Side-chain changes in a minibinder against a CRM domain protein

The target is a CRM domain-containing protein from Metallosphaera, possibly a single domain of it. Its binding site spans helices, loops and a little strand, with hydrophobic side chains set among mostly acidic neighbours.

Target sequence: MTPETRRNLKDVIAEGAEIRIGKRGLTEGVKEEIRRHLKDHGTVKVKLLDKSLDRGEIPEIVARETESELVEVRGRTFILRRHDSH

The starting binder has 78 residues and three helices: SVDEKWALFKKIALRMLARTKKRKGKLTKKDVKKVVAKAIHWIRIILPSDSEEKIRKELIKRMKELRDEVIAALAAAQ

The predicted pose of the binder on its target:
């Protein structure tokens, strides 16, 4: 990974709002917030607040529910990216 | 569709059971109950809205059926 690529990834994470999935879960409001952020910025950072949620499987489910791509999982935080249309 | 979501949740639950069996060397009734309880919790977190109630209840029902099916298979293998 080049220094420029690493810097671009950090810039995306730092600029993106962290959307949290808490006790109320993946509500329609949270889904709309994720979709809006993907539309506006191309990527979104999401955090699983409930420790019972499996960080290995749940992020992919969230990506499917929001019609997005899972890019990276880091602890209980993960990055979704807007699909390339087609 | 409920069938597409079921395929996903079923696949995940079966993976968790397989990982538990590989890690422990065998799969117990208690292990199966714990995995299914986690999967049911995940269904509630992922599909929490009132508009999703029918799909959520159906997925939970199928997960309980899977639990019972796996427990019966464990008993038959002893």

All structures and binding outcomes described here come from computer prediction, not measurement. Each mutant is made from the best design so far and compared with it, and only an improvement is carried forward.

1. What happens with histidine in place of the binder's Ser49, a loop residue that grazes target Thr27 and Glu28? The mutant scores below the starting design. It cannot be placed reliably on the target, so the cause is unclear.

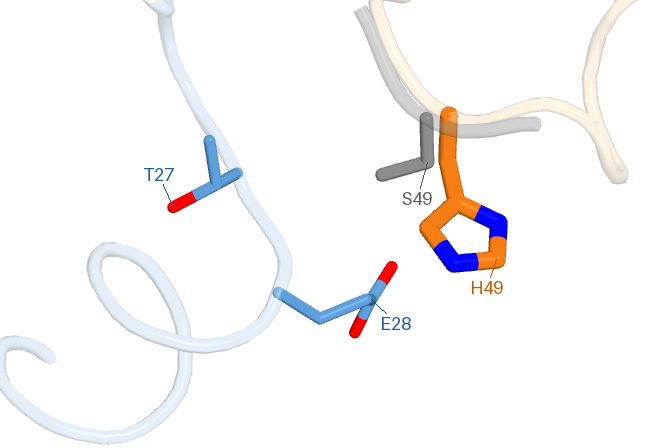
Histidine in place of Ser49 near target Thr27 and Glu28, with the old side chain gray, the new one orange and target residues blue. Each close-up shows one of several predicted models, with close polar atoms joined by dashes; the description keeps to bonds found in a majority of the models.

2. Ile12, in the binder's first helix, rests against target Glu57 and Ile61, so what does valine in its place do? This mutant is expected to be a far stronger binder and becomes the best design so far. Valine touches the same residues; being one carbon smaller, it may let the helix settle more comfortably.

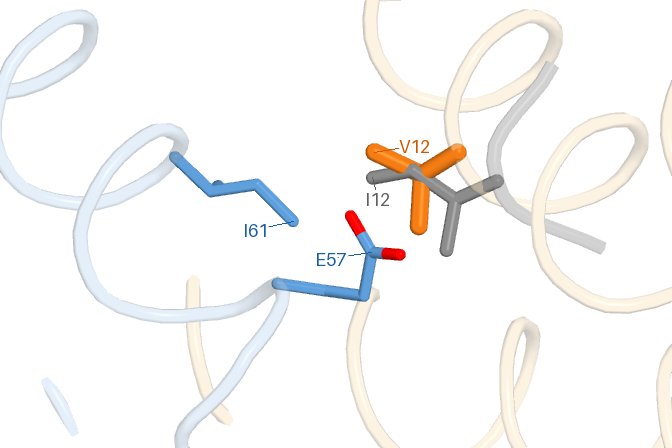
Valine in place of Ile12, with target Glu57 and Ile61.

3. How about alanine in place of Lys11, which brushes target Glu60, together with leucine in place of second-helix Ile46, which lies against target Leu26, Ile61 and Glu65? The pair is predicted to be damaging. Ala11 makes no lasting contact, and Leu46 exchanges target Glu65 for Ile58. Either the lost charge or the altered branching could be responsible.

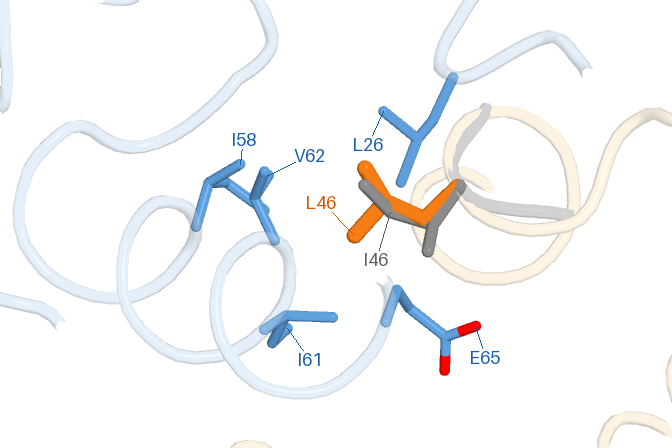
Leucine in place of Ile46, with target Leu26, Ile58, Ile61 and Glu65.

4. Binder Lys5 and Arg19 form salt bridges with target Glu65 and Glu57, respectively. What follows from asparagine in place of Lys5 and lysine in place of Arg19? A weaker binder is expected. Lys19 keeps its bridge while neutral Asn5 only skims Glu65, which points to position 5, though neither mutation is tested alone.

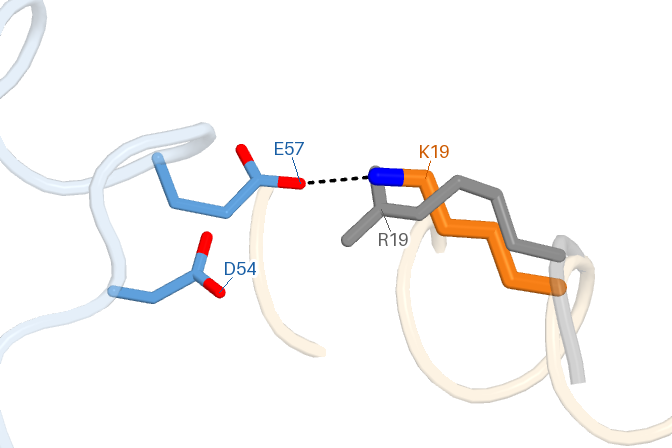
Lysine in place of Arg19, with target Asp54 and Glu57.

5. In the binder's second helix, Trp42 hydrogen-bonds to the target's Ser52 backbone and covers its Leu53, Asp54, Glu57 and Ile58, while Arg44 has no lasting contact. What of alanine in place of Trp42 and glutamate in place of Arg44? The combination is predicted to be advantageous, and both are kept. Ala42 only grazes target Leu53 and Ile58, and Glu44 finds no steady partner. Among other shifts, binder Arg15 now lies against target Glu57 and binder His41 hydrogen-bonds to target Asp50, while binder Arg19 loses its bridge. The helices may be reseating, but neither mutation can take sole credit.

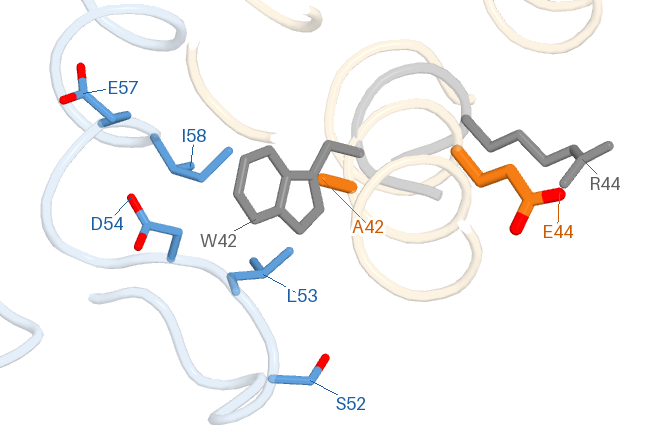
Alanine in place of Trp42 and glutamate in place of Arg44, with target Ser52, Leu53, Asp54, Glu57 and Ile58.

6. Binder Ile46 now leans on target Ile58, so how does tryptophan fare in its place? It scores far below the best design so far. No reliable bound arrangement emerges, perhaps because the rings are too bulky for this hydrophobic patch.

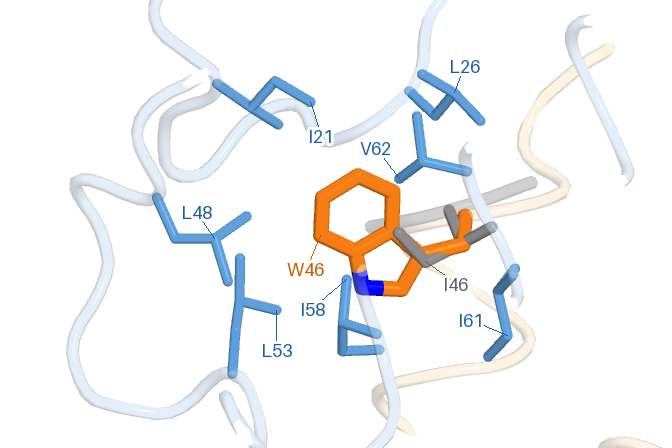
Tryptophan in place of Ile46, with target Leu26, Ile58 and Ile61.

7. What comes of methionine in place of Ala39, a second-helix residue with no consistent target contact? The mutant scores above the best design so far and replaces it. Met39 just reaches target Ile61. Binder Leu8 and Lys11 engage target Glu60, and binder Val12 meets Ile61, although binder Ile46 leaves target Ile58. The benefit may therefore be indirect, through better seating of the first helix.

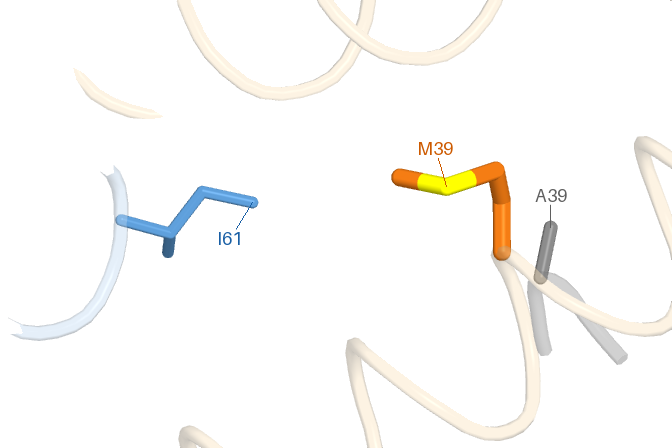
Methionine in place of Ala39, with target Ile61.

8. What is the effect of threonine in place of Val12, which touches target Glu57 and Ile61? It is predicted to be tolerated, without a gain. Threonine keeps both contacts, though its neighbours let go of target Glu60. Its resemblance to valine suggests that size matters more here than polarity.

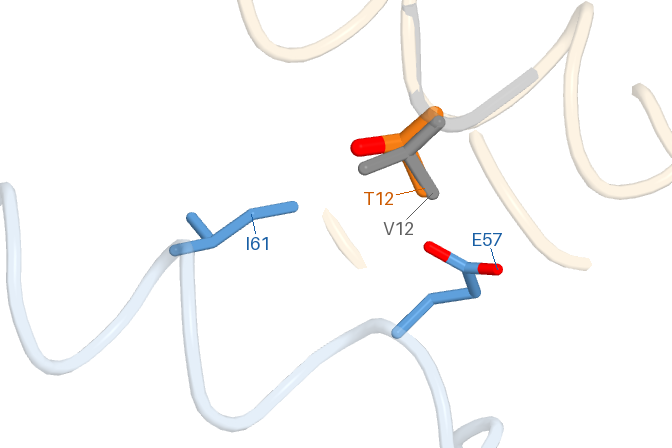
Threonine in place of Val12, with target Glu57 and Ile61.

9. What about phenylalanine in place of His41, which hydrogen-bonds to target Asp50 and Ser52, plus leucine in place of Ala42, which skims target Leu53 and Ile58? This is expected to be a far weaker binder. Phe41 touches Ser52 without those hydrogen bonds, Leu42 presses on target Ile58 and Ile61, and binder Met16 and Arg19 lose target Asp54. Lost polar bonding, added bulk or both may be to blame.

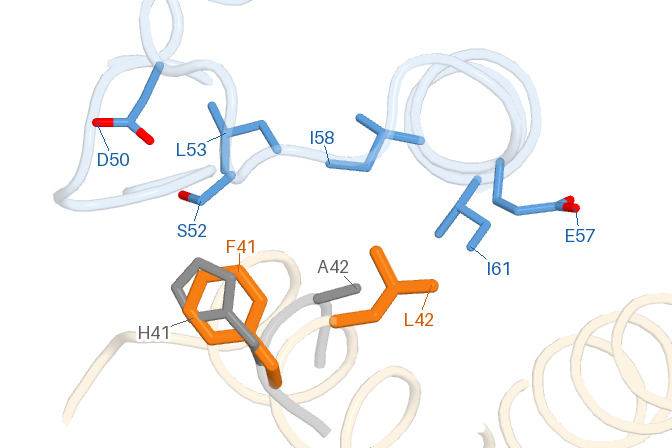
Phenylalanine in place of His41 and leucine in place of Ala42, with target Asp50, Ser52, Ile58 and Ile61.

10. Binder Arg15 lies along target Glu57 and forms salt bridges with it and target Glu60. What does glutamate in place of Arg15 do? It is predicted to be severely damaging. The bridges vanish and Glu15 sits close to Glu57, where like charges probably repel.

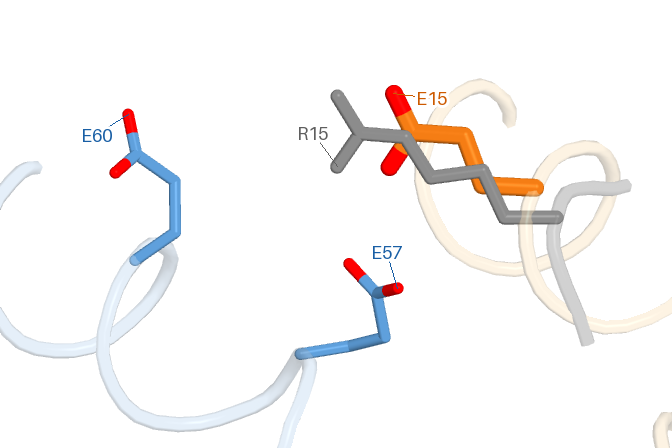
Glutamate in place of Arg15, with target Glu57 and Glu60.

11. And tyrosine in place of Arg15, the partner of those same glutamates? The mutant scores below the best design so far. Tyrosine still rests on target Glu57 but cannot form salt bridges, and binder Lys11 and Arg19 lose theirs to target Glu60 and Glu57. Packing apparently cannot fully replace positive charge.

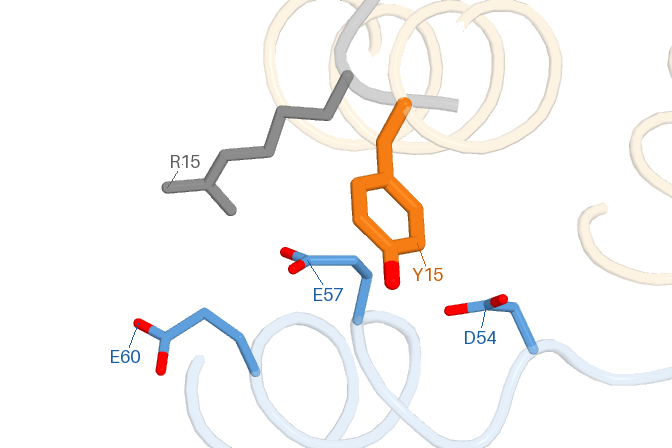
Tyrosine in place of Arg15, with target Asp54, Glu57 and Glu60.

12. With binder Ile46 nestled against target Leu26, Ile61 and Glu65, what happens with glycine in its place? A much weaker binder is expected. Gly46 hardly reaches those residues, and binder Val12, Arg15 and Met16 also lose contacts. Glycine probably leaves a hollow and may loosen the helix.

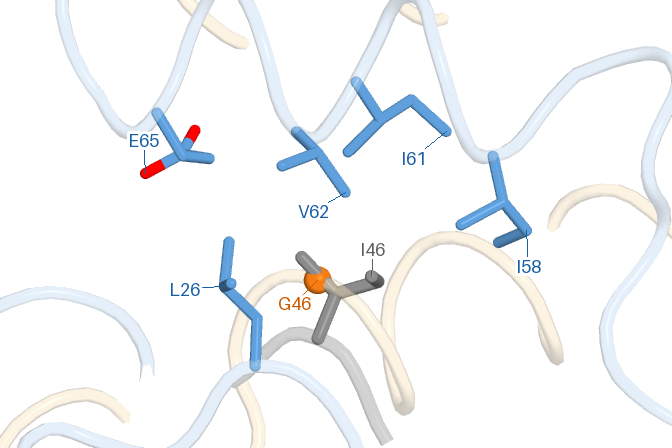
Glycine in place of Ile46, with target Leu26, Ile61 and Glu65.

13. Next door, binder Ile45 touches target Leu53 and shares a backbone-to-backbone hydrogen bond with target Leu26. How does alanine in place of Ile45 fare? It scores about level with the best design so far. Both interactions survive, suggesting that they need little side chain.

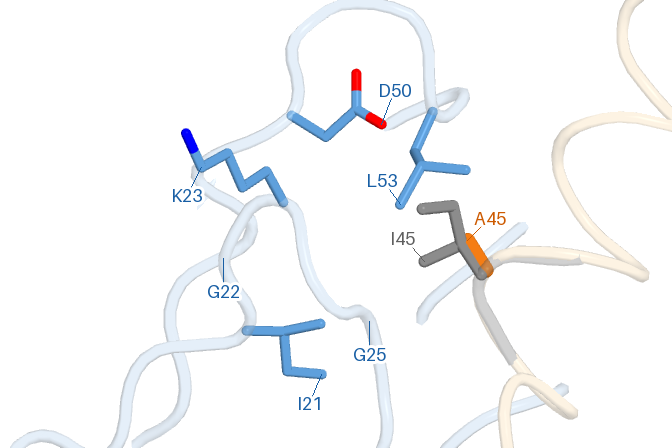
Alanine in place of Ile45, with target Gly25, Asp50 and Leu53.

14. What results from alanine in place of first-helix Phe9, which sits on target Ile61, with asparagine in place of Ile45, the partner of target Leu26 and Leu53? Together they are predicted to be severely damaging. Asn45 keeps both interactions, whereas Ala9 loses touch with the target, possibly leaving Ile61 less well covered.

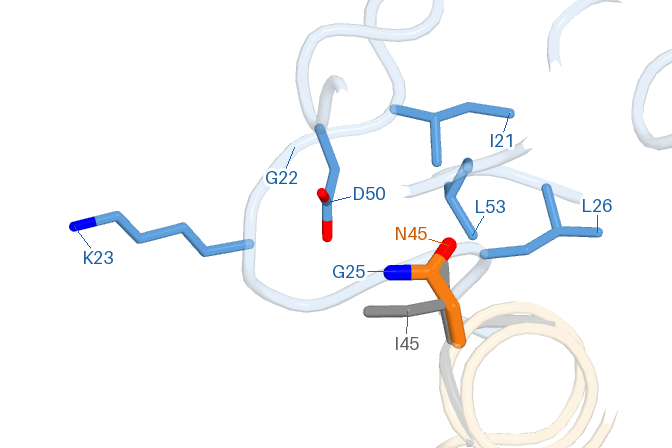
Asparagine in place of Ile45, with target Gly22, Leu26 and Leu53.

15. What, then, of asparagine in place of Ile45 alone, beside target Leu26 and Leu53? It is predicted to be tolerated, though no improvement. Asn45 retains those contacts and adds a hydrogen bond to the backbone of target Gly22. This implicates the missing Phe9 ring in the previous result.

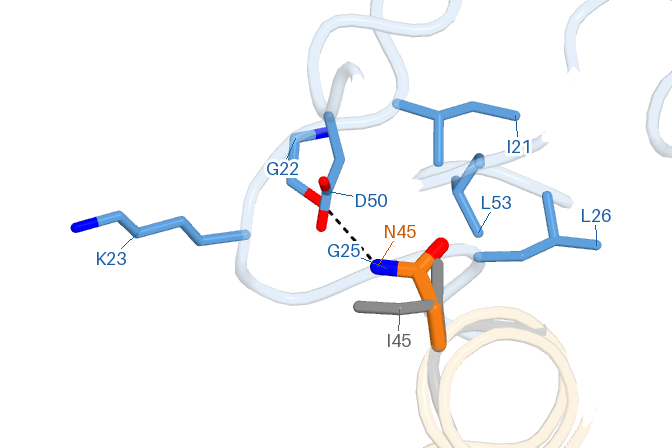
Asparagine in place of Ile45, with target Gly22, Leu26 and Leu53.

16. How does tyrosine in place of Arg15, which bridges target Glu57 and Glu60, combine with leucine in place of Ile45, which meets target Leu26 and Leu53? The mutant scores far below the best design so far. Salt bridges disappear as with Tyr15 alone, while Leu45 keeps the old contacts and adds target Gly25 and Asp50. The steeper drop suggests that leucine costs something in this pairing, though its contacts do not show why.

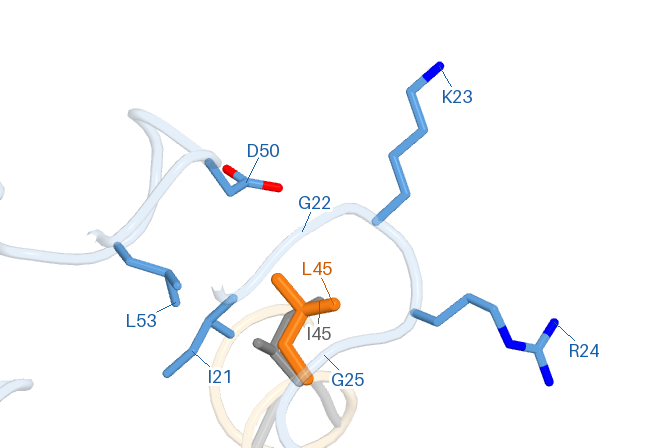
Leucine in place of Ile45, with target Gly25, Asp50 and Leu53.

17. What changes with phenylalanine in place of Leu47, a binder loop residue that brushes target Glu65? Predicted binding stays about the same. Phe47 settles against Glu65 as binder Ile46 loses that contact, which may be an even trade.

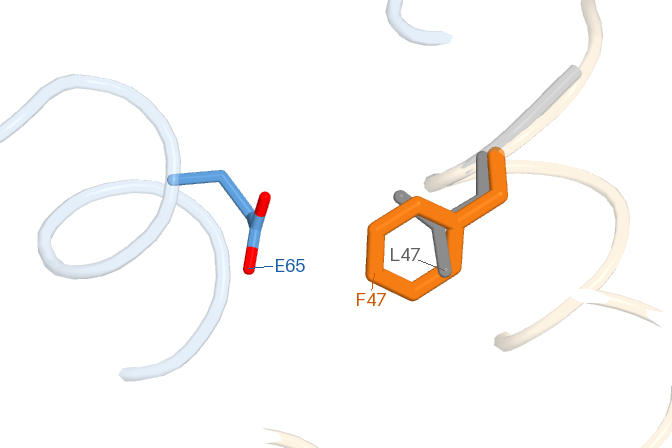
Phenylalanine in place of Leu47, with target Glu65.

The best design overall is mutant 7, which carries Val12, Met39, Ala42 and Glu44 and is expected to be a far stronger binder than the start.

Its sequence: SVDEKWALFKKVALRMLARTKKRKGKLTKKDVKKVVAKMIHAIEIILPSDSEEKIRKELIKRMKELRDEVIAALAAAQ

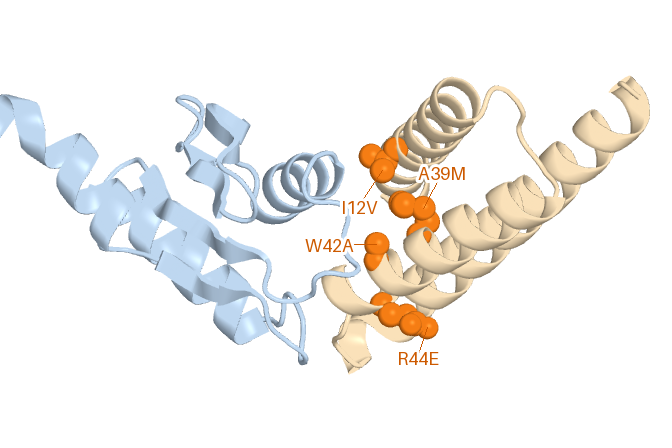
The final complex, with the target pale blue, the binder pale orange and side chains that differ from the start as orange spheres.

The predictions favor a binder that covers the target's Leu26 and Ile61 with well-fitted side chains: phenylalanine at binder position 9, compact valine or threonine at 12, and isoleucine at 46, helped by methionine at 39. They also favor positive charge along the first helix, especially Arg15 facing target Glu57 and Glu60, with binder Lys5, Lys11 and Arg19 supplying further salt bridges.

On the second helix, hydrogen-bonding His41 and small Ala42, accompanied by Glu44, are favored, although that evidence comes from paired mutations. Position 45 bonds to target Leu26 through its backbone and accepts isoleucine, alanine or asparagine. The predictions argue against removing or reversing the charge at 15, stripping the ring from 9, and putting anything as small as glycine or as large as tryptophan at 46.